# An antibody Fv against an enterobacterial DNA damage-inducible protein

The binder covers a surface of this DNA damage-inducible protein from Enterobacteriaceae where an exposed strand edge runs beside a helix, with hydrophobic side chains between them.

Target sequence: MRINITLDKEQKIGQQIVDAFQNELTRKVRCAFPTTRVTVKKGSVTGVELLGFDKESDREALDGILQEVWEDEGWR

Starting antibody: VH: EVQLVESGGGLVQPGGSLRLSCAASGFGIFIFIMHWVRQAPGKGLEWVASIFPMFDIISYADSVKGRFTISADTSKNTAYLQMNSLRAEDTAVYYCARSHEGSGGSLITETKLPMAYWGQGTLVTVSS VL: DIQMTQSPSSLSASVGDRVTITCRASQSISSYLAWYQQKPGKAPKLLIYSASTLQSGVPSRFSGSRSGTDFTLTISSLQPEDFATYYCQQYYSTPFTFGQGTKVEIK

Numbering is sequential along each chain, with no antibody scheme applied. Every structure and effect on binding here comes from computation, not experiment.

At the start, heavy CDR-H3 pairs with the backbone of target Thr46, Val48 and Leu50. Heavy Phe30, Met54 and Phe55 gather around target Trp70. Each mutant is made from the working design, the best so far, and compared with it.

## The strand edge

The first mutant changes heavy isoleucine 33 to threonine, serine 106 to arginine, leucine 107 to tryptophan and threonine 111 to proline. Heavy Ile33 has no steady contact, Ser106 touches target Leu51, and Leu107 and Thr111 pair with target Leu50 and Thr46. The set is predicted to weaken binding. Heavy Arg106 gains a salt bridge to target Glu49, but both backbone pairings disappear. Proline lacks an amide hydrogen, so it may interrupt the strand.

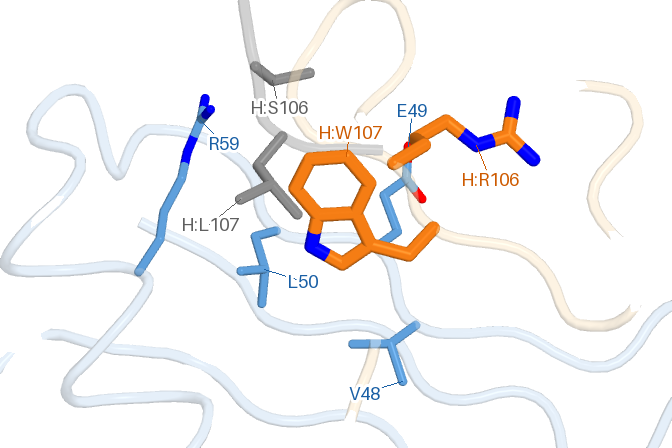
Heavy leucine 107 to tryptophan and serine 106 to arginine near target Glu49, Leu50 and Arg59, with the old binder laid onto the new pose (old side chains gray, new orange, target blue). In every panel, a dashed line is a polar contact in that particular model; the discussion ignores those that don't recur across predictions.

Heavy glutamate 110, which rests on target Val45, goes to tyrosine. The predicted result is a loss. The ring adds contacts with target Gly47 and Glu49, including a hydrogen bond to the latter, so the contacts do not explain the decline.

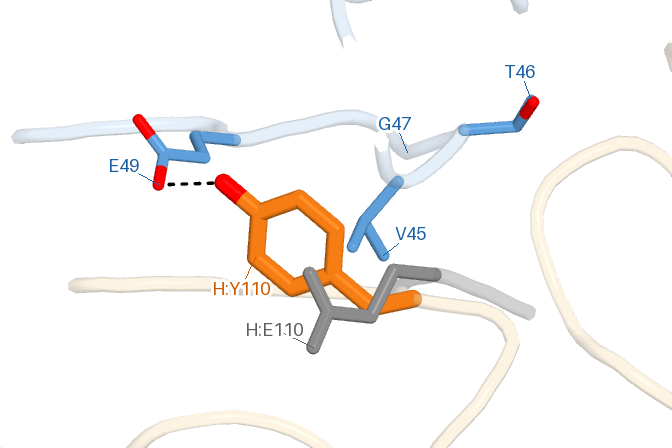
Heavy glutamate 110 to tyrosine beside target Val45, Gly47 and Glu49.

## The helix face and the CDR-H3 loop

Heavy glycine 28, which grazes target Asp63, goes to arginine, and serine 99, without steady contact, goes to glycine. This mutant likely ranks above the working design and replaces it. Heavy Arg28 forms a salt bridge with target Asp63. A positive charge plausibly suits this acidic helix, though neither mutation is tested alone.

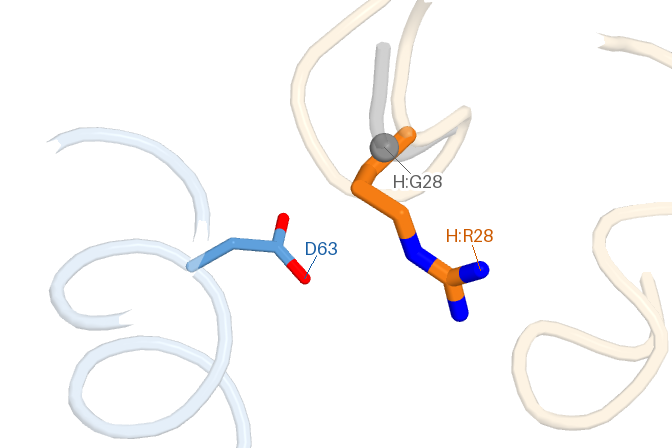
Heavy glycine 28 to arginine beside target Asp63.

Next come heavy phenylalanine 30 to histidine, isoleucine 31 to valine, glycine 105 to phenylalanine and isoleucine 108 to leucine. Heavy Phe30 lies against target Leu66 and Gln67, Ile31 brushes Leu50, Asp63 and Leu66, Gly105 has no steady partner, and Ile108 touches Glu49. Predicted binding weakens sharply. The mutant cannot be placed reliably on the target, so no contacts explain why.

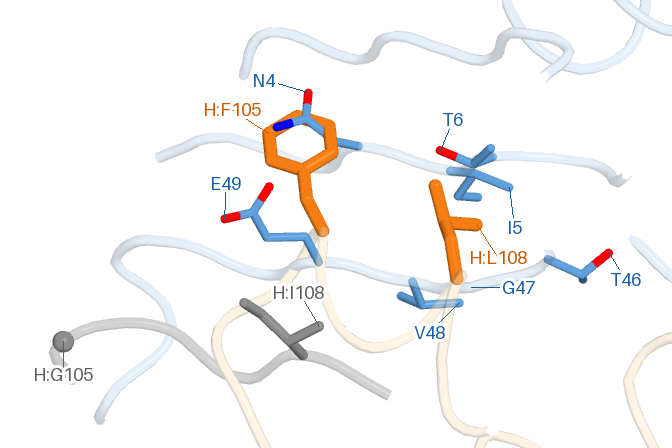
Heavy isoleucine 108 to leucine and glycine 105 to phenylalanine, laid onto the earlier design's pose, with target Thr46 through Glu49.

Heavy glycine 102 goes to aspartate and leucine 113 to serine; neither holds a steady contact. The computed call is a gain, and both are kept. The new residues also lack steady contacts, but heavy Thr111 engages target Thr46 more fully and heavy Ile31 reaches target Val48. The benefit may be indirect, through loop shape.

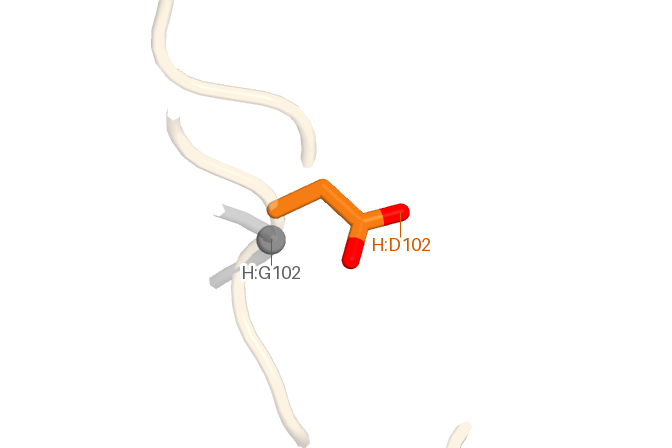
Heavy glycine 102 to aspartate, with no target residue close enough to draw.

Heavy arginine 28, touching target Glu60 and bridged to Asp63, goes to tyrosine, while leucine 107, paired with and resting on target Leu50, goes to arginine. The mutant likely ranks far below the working design. Heavy Tyr28 trades the salt bridge for a hydrogen bond to target Glu60. Heavy Arg107 keeps its backbone pairing but sits near target Arg59. Both lost attraction and new repulsion could contribute.

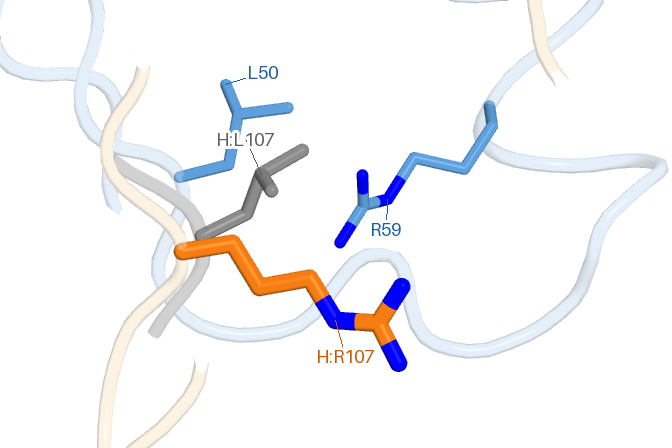
Heavy leucine 107 to arginine near target Leu50 and Arg59.

Another mutant takes heavy phenylalanine 32 to tyrosine, glycine 105 to asparagine, glutamate 110 to tyrosine and threonine 111 to glutamate. Heavy Phe32 has no steady partner, Gly105 grazes target Leu51, Glu110 touches Val45, and Thr111 hydrogen-bonds to Thr46. Together they strengthen predicted binding and are carried forward. Heavy Asn105 pairs with the backbone of target Gly52 and Phe53, Tyr110 hydrogen-bonds to Glu49, Glu111 stays paired with Thr46, and Tyr32 skims the helix. The extended pairing may help. Since heavy Tyr110 alone fared worse, its value may depend on context.

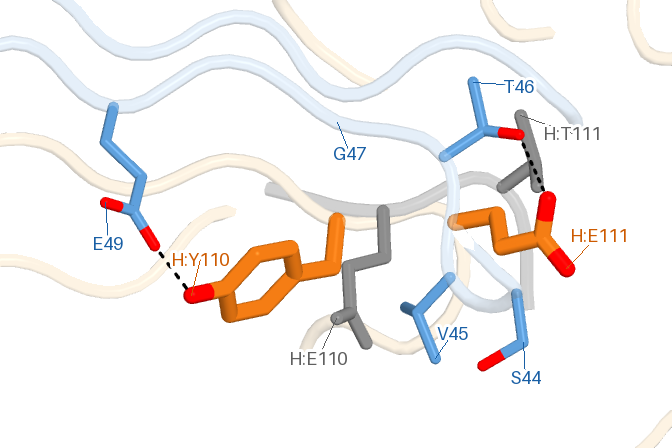
Heavy glutamate 110 to tyrosine and threonine 111 to glutamate along target Val45, Thr46 and Glu49.

Heavy lysine 112, by now without steady contact, goes to asparagine. The prediction is a gain, and this becomes the working design. Asparagine only brushes target Val45, but heavy Tyr110 and Glu111 add contacts with target Thr46, suggesting that this end of the loop seats better.

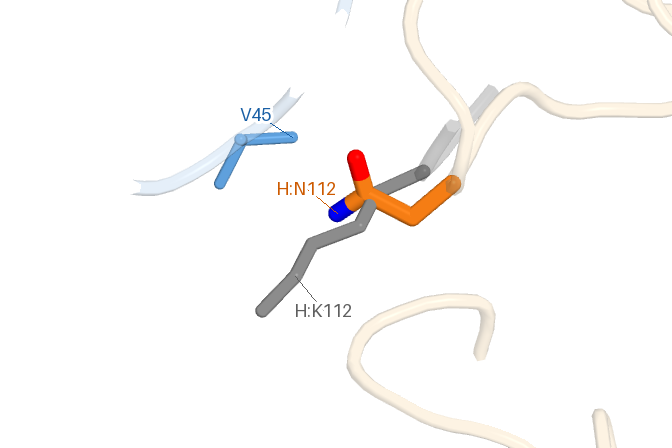
Heavy lysine 112 to asparagine near target Val45.

Heavy leucine 107 goes to tyrosine and threonine 109 to valine. They pair with target Leu50 and Val48, and the leucine side chain touches target Leu50 and Arg59. This mutant likely ranks well below the working design. Both pairings survive, but heavy Tyr107 no longer packs against target Leu50, and heavy Arg28 loses its salt bridge. The larger ring may disturb the fit, though valine could share the blame.

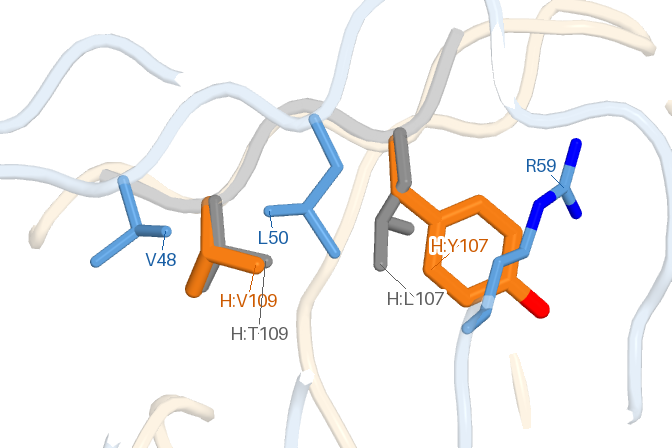
Heavy leucine 107 to tyrosine and threonine 109 to valine beside target Val48, Leu50 and Arg59.

Heavy arginine 28 goes to tryptophan, leucine 107 to glutamine, isoleucine 108 to arginine and glutamate 111 to glutamine. The old residues engage target Asp63 and its neighbors, Leu50 and Arg59, Glu49, and Thr46, respectively. Modelled binding becomes much weaker. Heavy Arg108 gains a salt bridge to target Glu49, but the bridge to target Asp63 goes, as do backbone hydrogen bonds to it from heavy Phe30 and Ile31. A looser hold on the helix is a plausible cause.

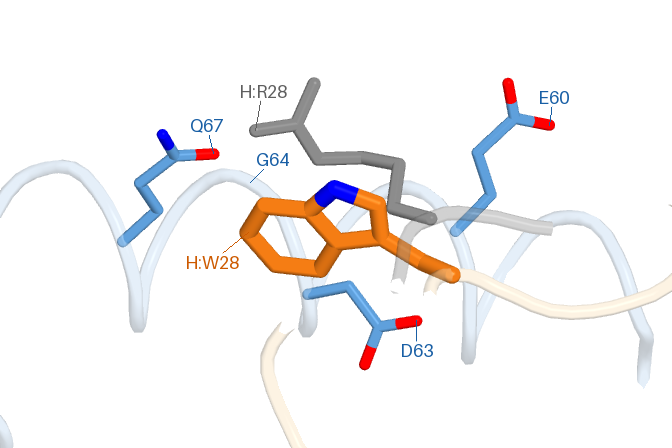
Heavy arginine 28 to tryptophan beside target Glu60, Asp63 and Gln67.

## The hydrophobic patch around target Trp70

Heavy phenylalanine 55, nestled among target Leu7, Thr46, Gly47, Val48 and Trp70, goes to tryptophan. The computed call is a loss. The indole reaches target Ile5 but leaves Gly47 and Val48, so it probably fits less well against the strand.

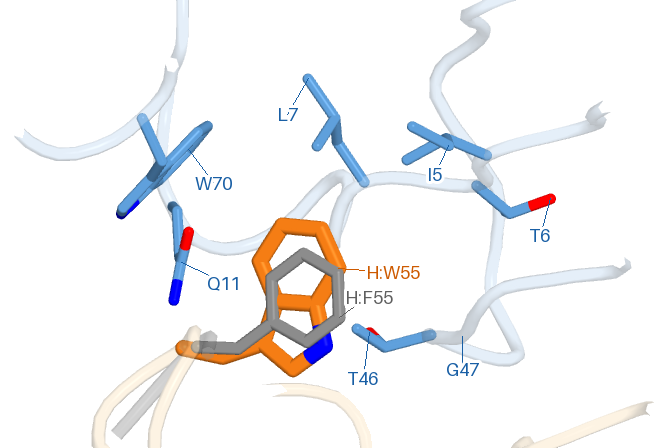
Heavy phenylalanine 55 to tryptophan among target Ile5, Leu7, Thr46 and Trp70.

Heavy methionine 54 goes to valine. The methionine touches target Val48 and Trp70, and its backbone hydrogen-bonds to the latter. The mutant likely ranks below the working design. Valine packs only against target Leu66, and the hydrogen bond is gone. A short, branched side chain seems unable to match methionine's reach.

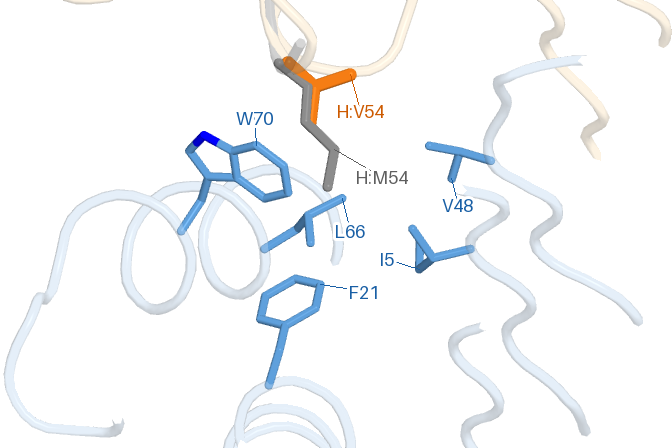
Heavy methionine 54 to valine near target Val48, Leu66 and Trp70.

Heavy phenylalanine 30, lying on target Leu66, Gln67 and Trp70, goes to histidine, and threonine 109, paired with target Val48, goes to methionine. The pair is expected to weaken binding. Heavy Met109 adds packing on target Val48, while heavy His30 hydrogen-bonds to target Asp63 and leaves Leu66 and Trp70. Lost hydrophobic cover may outweigh these additions.

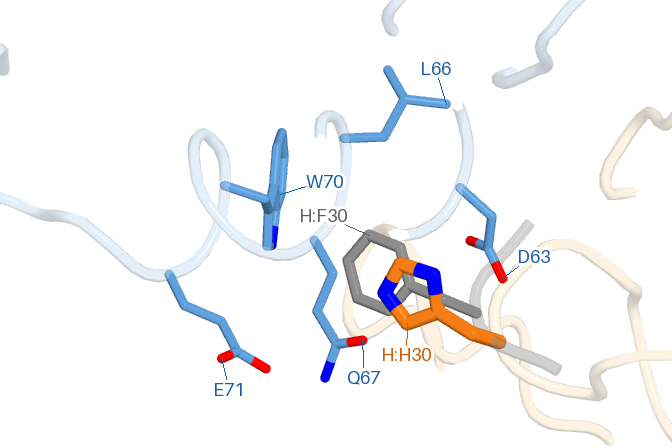
Heavy phenylalanine 30 to histidine near target Asp63, Leu66, Gln67 and Trp70.

Heavy tyrosine 32, skimming target Glu56 and Asp63, goes to lysine, and methionine 54, on target Val48 and Trp70, goes to phenylalanine. The predicted result is a loss. Lysine bridges to target Glu60 and Asp63, and phenylalanine adds target Ile5, Phe21 and Leu66. As with valine, however, the backbone hydrogen bond to target Trp70 is missing, which may matter more than the added contacts.

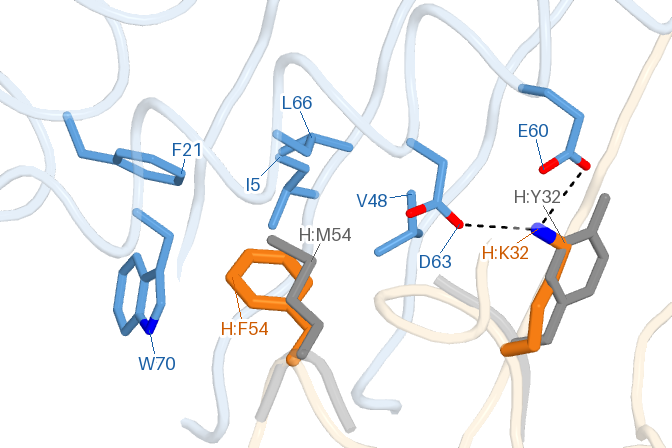
Heavy methionine 54 to phenylalanine and tyrosine 32 to lysine with target Phe21, Glu60, Asp63 and Trp70.

Heavy phenylalanine 52 goes to leucine, phenylalanine 55 to proline, isoleucine 57 to alanine and tyrosine 110 to isoleucine. All lie against target Thr46 or Gly47; heavy Phe55 also reaches target Trp70, and Tyr110 reaches Glu49. The mutant likely ranks far below the working design. The pose shifts, heavy Pro55 misses target Trp70, heavy Ile110 holds no steady contact, and heavy Arg28 loses its salt bridge. Removing three rings probably leaves the strand poorly covered.

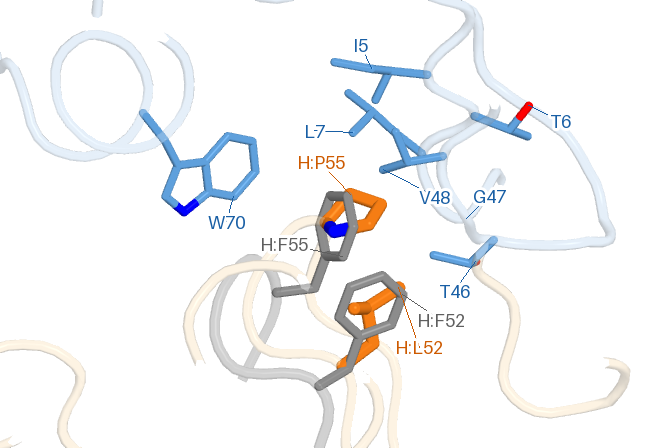
Heavy phenylalanine 55 to proline and phenylalanine 52 to leucine near target Leu7, Gly47 and Trp70.

## The rim around target Arg59

Heavy aspartate 102, which now forms a salt bridge with target Arg59, goes to glutamate. Predicted binding is essentially unchanged, and aspartate stays. Glutamate keeps the bridge while approaching target Glu56, whose like charge may offset any benefit.

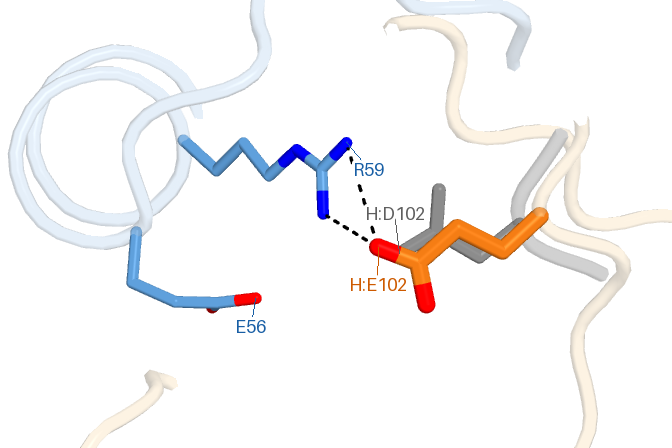
Heavy aspartate 102 to glutamate near target Glu56 and Arg59.

Heavy isoleucine 29, grazing target Asp63, goes to glutamate, and isoleucine 31, against target Leu50, Asp63 and Leu66, goes to leucine. The computed call is a loss. Heavy Leu31 swaps target Leu50 for Val48, which heavy Met54 and Phe55 stop touching, while heavy Glu29 remains near target Asp63. Either repacking or the added negative charge could be responsible.

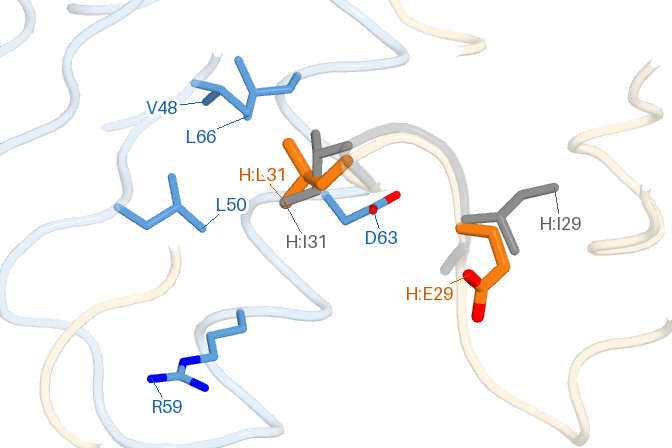
Heavy isoleucine 31 to leucine and isoleucine 29 to glutamate near target Val48, Leu50 and Asp63.

Heavy asparagine 105, paired with the backbone of target Gly52 and Phe53, goes back to glycine. The mutant likely ranks alongside the working design, which is retained. Glycine pairs with target Phe53 and Asp54, suggesting that the backbone matters more here than the asparagine side chain.

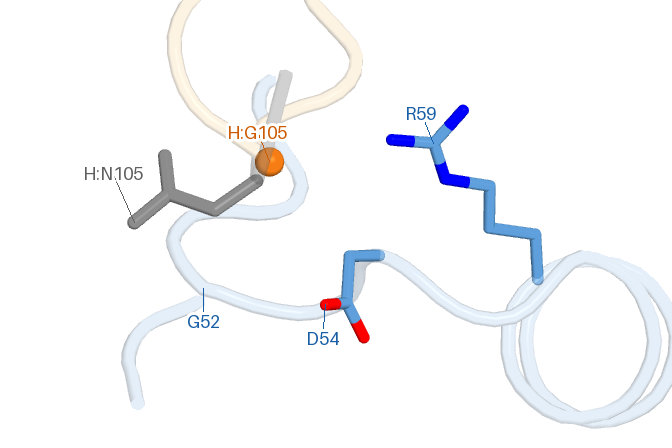
Heavy asparagine 105 to glycine near target Gly52 and Asp54.

## What this target wants from a binder

The best design is the one completed by heavy lysine 112 to asparagine. It also carries heavy Arg28, Tyr32, Gly99, Asp102, Asn105, Tyr110, Glu111 and Ser113, with the light chain unchanged. It is predicted to bind far better than the start, with a confidently modelled interface.

Final sequence: VH: EVQLVESGGGLVQPGGSLRLSCAASGFRIFIYIMHWVRQAPGKGLEWVASIFPMFDIISYADSVKGRFTISADTSKNTAYLQMNSLRAEDTAVYYCARGHEDSGNSLITYENSPMAYWGQGTLVTVSS VL: DIQMTQSPSSLSASVGDRVTITCRASQSISSYLAWYQQKPGKAPKLLIYSASTLQSGVPSRFSGSRSGTDFTLTISSLQPEDFATYYCQQYYSTPFTFGQGTKVEIK

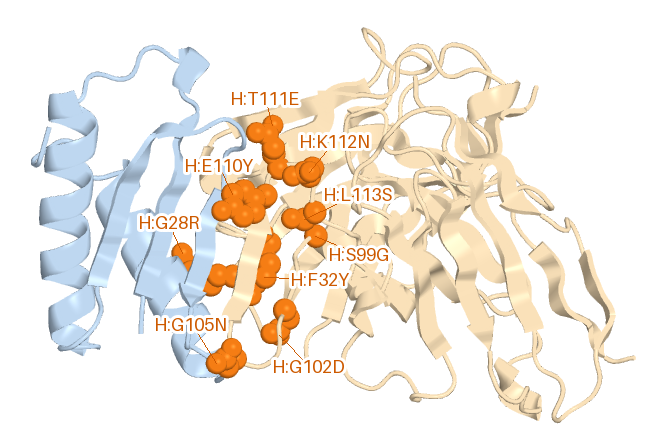
The final complex, target pale blue and binder pale orange, with side chains that differ from the start as orange spheres.

The predictions favor a CDR-H3 whose backbone pairs along target Thr46, Val48 and Leu50 and on into the following loop. They favor leucine at heavy 107, although its replacements all came with other mutations. Around target Val48, Leu66 and Trp70, they favor well-fitted hydrophobic side chains: heavy Phe30, Ile31, Met54 and Phe55, with single mutants supporting the last two. Among charges, they favor heavy Arg28 against target Asp63 and either acid at heavy 102 against target Arg59.

They argue against proline in the paired strand, a positive charge at heavy 107, a polar ring at heavy 30, and resizing heavy 54 or 55. Extra contacts or salt bridges are a poor guide when the backbone bonds or hydrophobic fit suffer.